Engineer: The target is the BFN domain-containing protein from Nocardia.

Target sequence: MREVHVVGIRVSDEQAAGEEPKSRAVLMLREALGARRYVPVAIGNAEATAVVLEQEGVTPVEPLTHDLINNLLVALGHPLLEVQISDYRDGTFKSDLIFHGALRVPARVSDAVNVAMRARAPIYVDEQVLDEVALVERSETEG

Starting minibinder sequence: RIHVRFAPKNAKAERLAQIFAKAIRELLRKLRNSGGLSDDEIADAFFDAIREFMKVARKNGISDVDLEIDFDDDQ

Here is the predicted structure of the unmutated complex.
């Protein structure tokens, strides 16, 4: 398992003629050490927004969903210890929230990362997953 | 703190990206501080703003590029 950090969001705004505009969000993870490769993860707009909100660090008037999840975990005495991204199949990542006593709760990567950011918990990716999906460069375009 | 980038890079793109990064930060603080909005409503407002800013970038000759929001690791 290698530790990764959340380093950003890439947004595409593509519109085919005659279709509604679509925004596509890609979560960018990067190895903390070593080759420092990137792991791009396609995520939903709500999850991407939650990532950016947490990175911006403003105190919410009311907790959003991922804030509430972390607040509940803390209030119940079961803070998130770490996230493990353990598999990638058919374009889908498998991840788990890890708690004391090796308790594992499966979660979408987008939700797991959002909870990890709020908990300040480390995120790990299996080396086999990195070998399959990781990119040396951040983007096809220079930038 | 967030930063914005367009690709391809040039001086005009960098200037627009700095303006946009400031506007995003202000929008997110306003939206997050507004009570009664759902996760989806906040996301809709955020992505509507991004789409409008990408239209402005295209009008300024920065065509069909992804917008990258980069995070500072440490402040």

Analyst: Every structure and binding outcome here comes from computation, and none has been measured.

Engineer: The first trial pairs A43N with E68Q. The binder's Ala43, in helix 2, rests on the target's Ala46, while Glu68, in strand 2, forms salt bridges with the target's Arg10 and Arg138. How does the variant's affinity compare with the starting design's?

Analyst: It is predicted to fall short, so the starting design remains the running best. Asn43 gains hydrogen bonds to the target's Thr49 and Ala46 backbone, but Gln68 only grazes the arginines. Losing those charge pairs may outweigh the new bonds, though either substitution could be responsible.

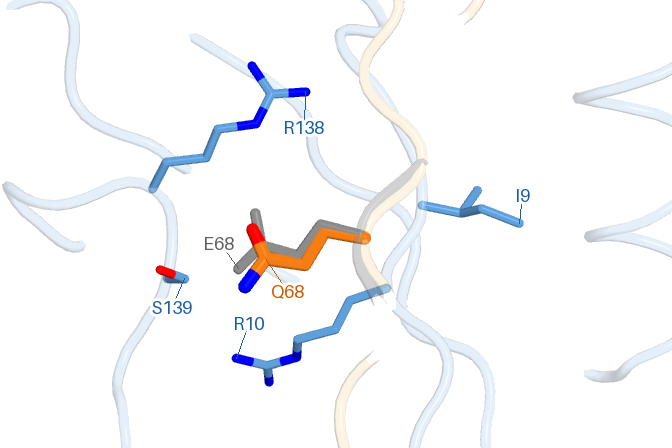
E68Q beside the target's Ile9, Arg10, Arg138 and Ser139, with the old side chain gray, the new one orange and target residues blue. Each close-up shows one of several predicted models, with close polar atoms joined by dashes; a bond that most other predictions lack is treated as absent in the text.

Engineer: Would you expect E68D, which shortens that same arginine-pairing side chain, to help the binder engage the target?

Analyst: No, predicted engagement seems unaffected, and Glu68 stays. Asp68 keeps the salt bridge to the target's Arg10 but loses the one to Arg138. Pairing with Arg10 may be enough.

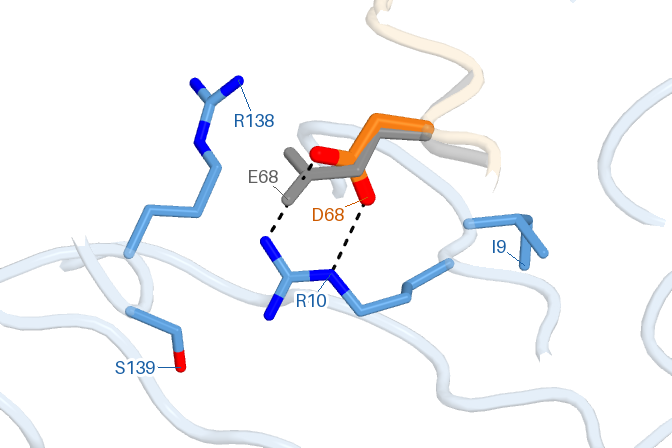
E68D with the target's Ile9, Arg10, Arg138 and Ser139.

Engineer: The binder's Leu31, in helix 1, has no lasting target contact. Its loop neighbor Arg32 lies against the target's Leu53, Val58 and Pro60 and pairs with the target's Asp67. Is L31Y with R32Q a gain, a loss or neutral for binding?

Analyst: A predicted gain, and both substitutions enter the running best. Tyr31 only brushes the target's Val58 to Pro60 loop. Gln32 sits on Val58 and hydrogen-bonds to the Thr59 backbone, and the binder's Ser34 gains a backbone bond with the target's Val61. A better fit between the loops may repay the lost salt bridge, but neither substitution can take the credit alone.

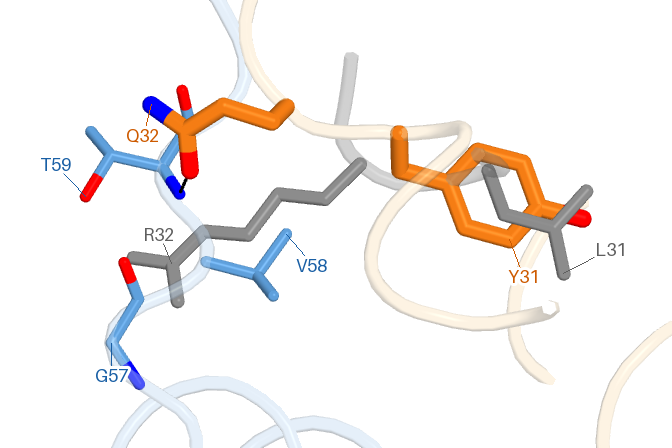
R32Q and L31Y near the target's Gly57, Val58 and Thr59, with the old binder laid onto the new pose.

Engineer: Next come Q32R and D66K. The binder's Gln32 holds the target's Val58 and Thr59, while Asp66, in strand 2, lies against the target's Arg10 and hydrogen-bonds to Ser12. How does this compare with the running best?

Analyst: Its predicted affinity is lower, so neither is kept. Arg32 bonds to the target's Gly57 backbone instead, and the binder's Ser34 loses its bond to Val61. Lys66 gives up Ser12 and hardly touches the target. A positive charge near Arg10 is plausibly unwelcome, although the altered loop could matter as much.

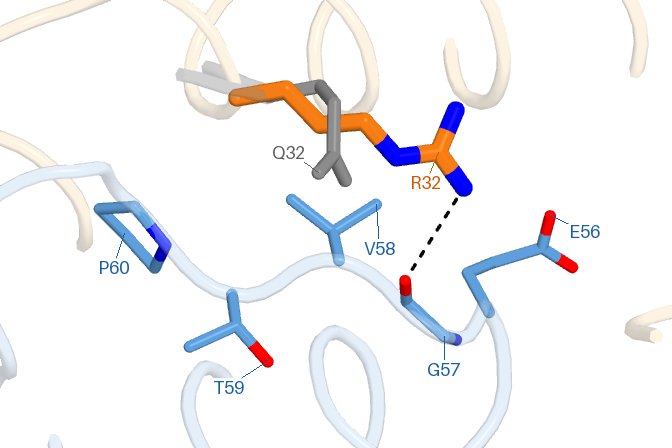
Q32R with the target's loop region from Glu56 to Pro60.

Engineer: In the running best, the binder's Glu68 lies against the target's Arg10 and pairs with Arg138. Would E68D help in this setting?

Analyst: No, modelled binding is about the same, and Glu68 stays. Asp68 pairs with Arg10 instead, so one charge pair probably stands in for the other.

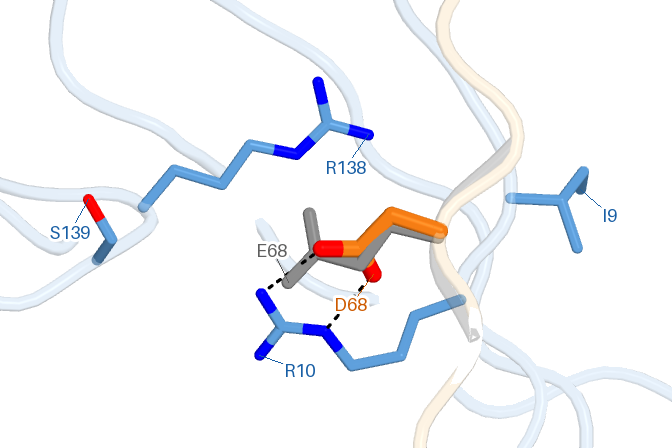
E68D among the target's Ile9, Arg10, Arg138 and Ser139.

Engineer: In the binder's helix 2, Ile42 contacts the target's Leu64, and Ala43 contacts Ala46 and Thr49. How would you label I42M with A43D?

Analyst: A large predicted loss, so both are dropped. Met42 shifts to the target's Leu53, and Asp43 keeps only Ala46. The binder's Ile2 and Leu28 also come off the target's Val52. Placing a charge in a tight, uncharged spot may be costly, and so may replacing a branched side chain with a flexible one.

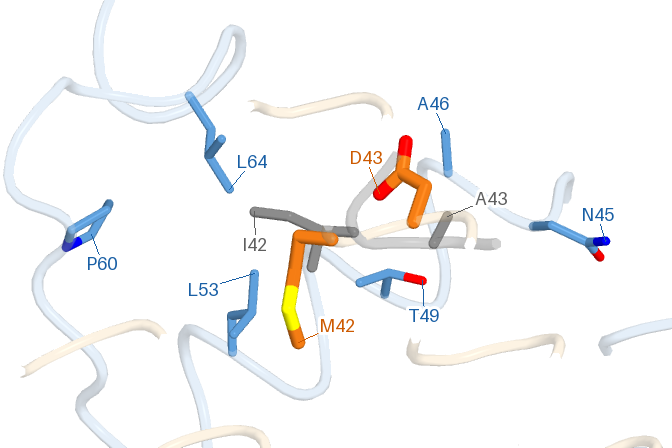
A43D and I42M with the target's Asn45, Ala46, Thr49, Leu53, Pro60 and Leu64.

Engineer: The binder's Arg5, in strand 1, sits near the like charge of the target's Arg138. Leu28, in helix 1, covers the target's Val52 and Leu53. How does R5W with L28N compare with the running best?

Analyst: It is predicted to fall far short and is set aside. Trp5 removes the charge repulsion but scarcely reaches Arg138. Asn28 moves to the target's Val58, and the binder's Ile2 also loses Val52. I suspect that a polar amide covers this hydrophobic patch poorly, though the tryptophan may contribute.

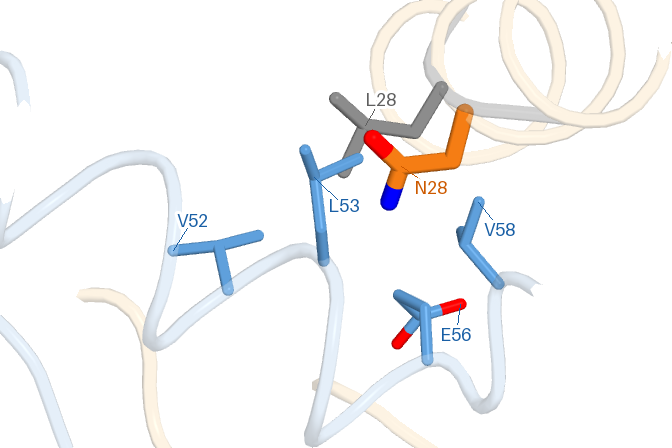
L28N with the target's Val52, Leu53, Glu56 and Val58.

Engineer: Would you expect I42Q, at the binder position that leans on the target's Leu64, to help?

Analyst: No, it should hinder engagement severely in the prediction, so Ile42 stays. Gln42 still reaches Leu64, but the binder's Gln32 loses its bond to the target's Thr59, and Ala43 leaves Thr49. This substitution comes alone, so position 42 clearly matters. Isoleucine's compact, nonpolar shape may seat helix 2 in a way that longer, flexible side chains cannot.

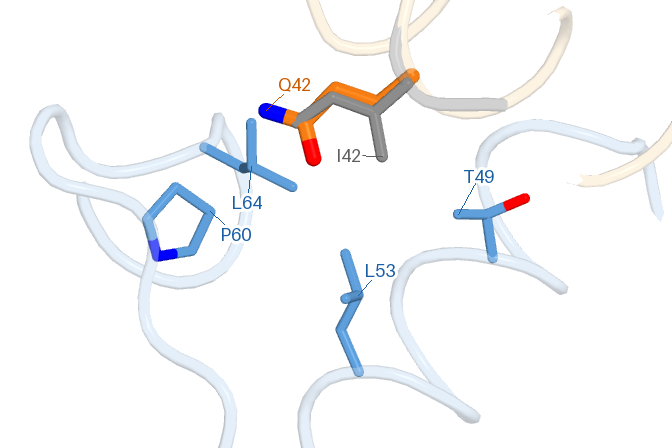
I42Q with the target's Thr49, Leu53, Pro60 and Leu64.

Engineer: The binder's Asp70, in strand 2, forms a salt bridge with the target's Arg138. Is D70V a gain, a loss or neutral?

Analyst: A gain in computed binding, and Val70 joins the running best. It lies against Arg138 without the charge pair, and the contacts alone don't explain the improvement. Valine favors strands much more than aspartate does, so it may steady the segment whose backbone pairs with the target's strand.

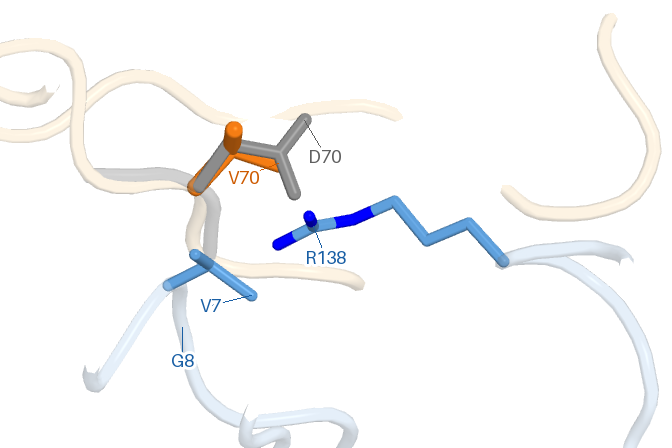
D70V with the target's Val7, Gly8 and Arg138.

Engineer: Now take I2D with Q32R. The binder's Ile2, in strand 1, touches the target's Val52 and Glu56 and bonds to Glu56 through its backbone. Gln32 still holds Val58 and Thr59. How does the affinity compare?

Analyst: It is predicted to be far below the running best, and neither is kept. Asp2 loses Val52 and only skims Glu56, whose negative charge probably repels it. Arg32 makes a backbone bond with the target's Val61, while the binder's Ser34 loses its own. Both returns to Arg32 fare worse, but each comes with another substitution.

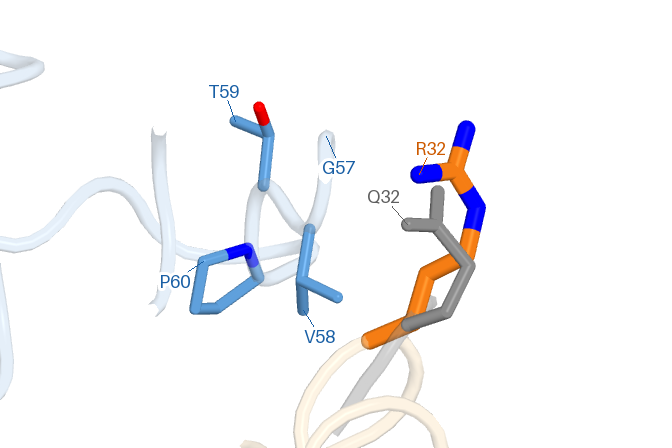
Q32R with the target's Gly57, Val58, Thr59 and Pro60.

Engineer: The binder's Arg1 makes only glancing contact with the target's Gln55 and Glu56. Would R1G help?

Analyst: No, predicted engagement is essentially unchanged, so Arg1 stays. Gly1 gains a backbone bond to Gln55, while the binder's Ile2 loses Val52 and Arg29 loses its salt bridge to Glu56. These changes may offset one another.

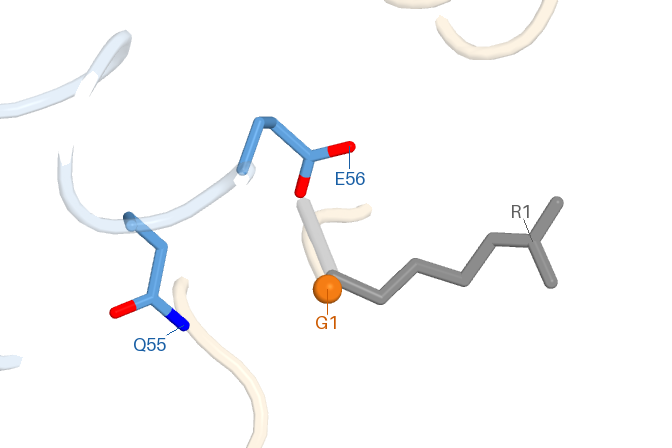
R1G with the target's Gln55 and Glu56.

Engineer: The binder's Asp40, in helix 2, just grazes the target's Ala46. What label does D40H get?

Analyst: Neutral in the prediction, and it is not adopted. His40 makes no persistent target contact, which suggests this position is peripheral.

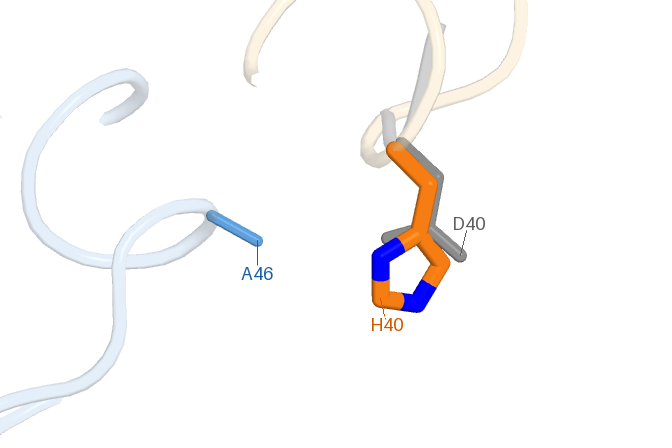
D40H with the target's Ala46.

Engineer: Asp73, in the binder's tail, lightly touches the target's Gln55. How does D73N compare with the running best?

Analyst: It matches it closely in predicted affinity, so Asp73 remains. Asn73 only brushes the target's Val6, Val7 and Gln55, and the charge here seems to matter little.

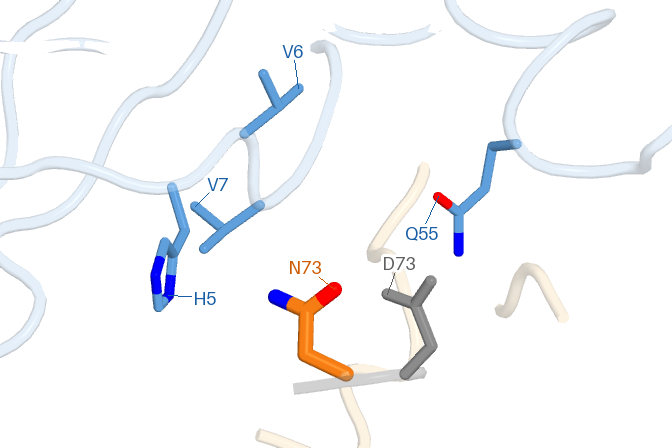
D73N with the target's His5, Val6, Val7 and Gln55.

Engineer: Would R1G and E68D help together? The binder's Arg1 skims the target's Gln55 and Glu56, and Glu68 now pairs with both Arg10 and Arg138.

Analyst: No, modelled engagement stays about level, and neither is carried forward. Gly1 again bonds to Gln55 through its backbone, and Asp68 keeps only Arg10. The substitutions appear as tolerable together as apart.

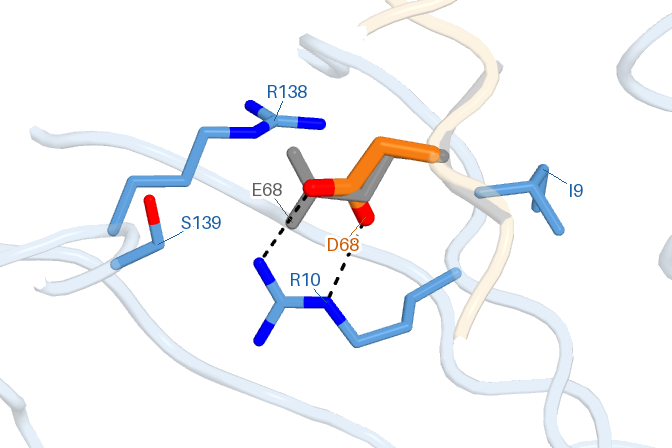
E68D next to the target's Ile9, Arg10, Arg138 and Ser139.

Engineer: The binder's Phe47, in helix 2, nestles among the target's Val11, Ser23, Ala25, Asn45 and Ala48, while Ile2 rests on Val52 and Glu56. Is I2H with F47W a gain, a loss or neutral?

Analyst: A large loss in predicted binding, so both are discarded. Trp47 adds hydrogen bonds to the target's Thr49 and Asn45 backbone but loses Ala48. His2 moves to the target's Gln55, and the binder's Leu28 leaves Val52. The larger ring may fit the pocket poorly, or uncovering Val52 may be the main cost.

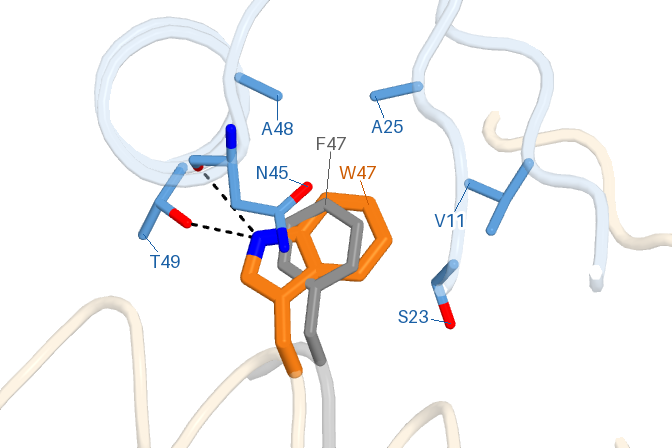
F47W with the target's Val11, Ser23, Ala25, Asn45, Ala48 and Thr49.

Engineer: Consider F47Y with L67R. The binder's Phe47 occupies that same pocket, and Leu67, in strand 2, pairs backbone to backbone with the target's Val11. How does this compare with the running best?

Analyst: It is predicted to fall far short and is not kept. Tyr47 loses the target's Ala25 and Ala48, and Arg67 loses the backbone bond with Val11. The pocket may have no room for a hydroxyl, and arginine may unsettle the strand, but their effects cannot be separated.

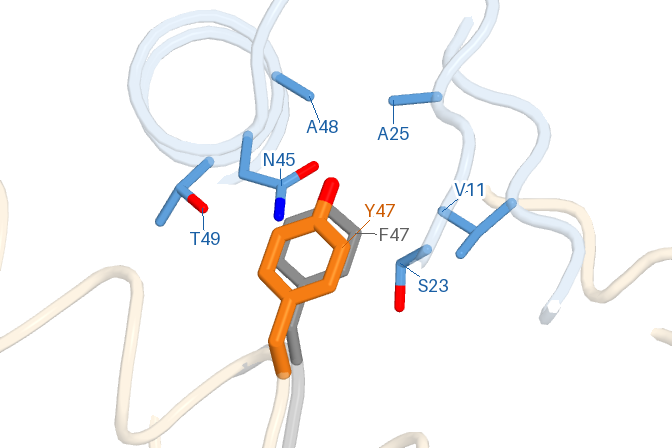
F47Y with the target's Val11, Ser23, Ala25, Asn45, Ala48 and Thr49.

Engineer: Which design is best overall?

Analyst: The one carrying L31Y, R32Q and D70V. It is predicted to bind better than the starting design, with a confidently modelled interface.

Final sequence: RIHVRFAPKNAKAERLAQIFAKAIRELLRKYQNSGGLSDDEIADAFFDAIREFMKVARKNGISDVDLEIVFDDDQ

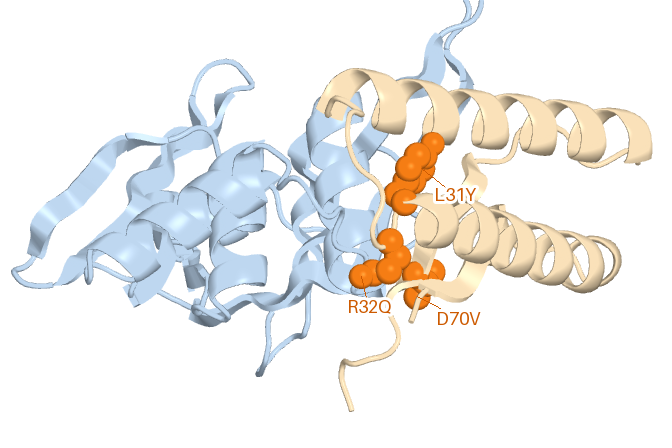
The whole final complex, with the target pale blue, the binder pale orange and side chains that differ from the start as orange spheres.

Engineer: What does this target want from a binder?

Analyst: The predictions favor a paired strand beside well-fitted hydrophobic side chains. The binder's Leu67, Ile69 and Phe71 make backbone bonds with the target's Val11, Ile9 and Val7. Along that strand, valine is preferred to aspartate at 70, and either acid suits position 68 beside the target's Arg10.

The binder's Phe47 fills the pocket by the target's Val11, Ala25 and Ala48, Ile42 meets Leu64, and Ile2, Leu28 and Phe46 cover Val52. Gln32, introduced with Tyr31, helps form hydrogen bonds along the target's Thr59 to Val61 loop. Binder positions 1, 40 and 73 tolerate the changes tried.

The clearest thing to avoid is glutamine at binder position 42. Paired substitutions also argue, less directly, against polar residues at 2, 28 and 43, larger rings at 47, losing the acid at 68, and positive charges at 32, 66 and 67. Extra hydrogen bonds do not reliably improve predicted binding when nonpolar packing or strand pairing is lost.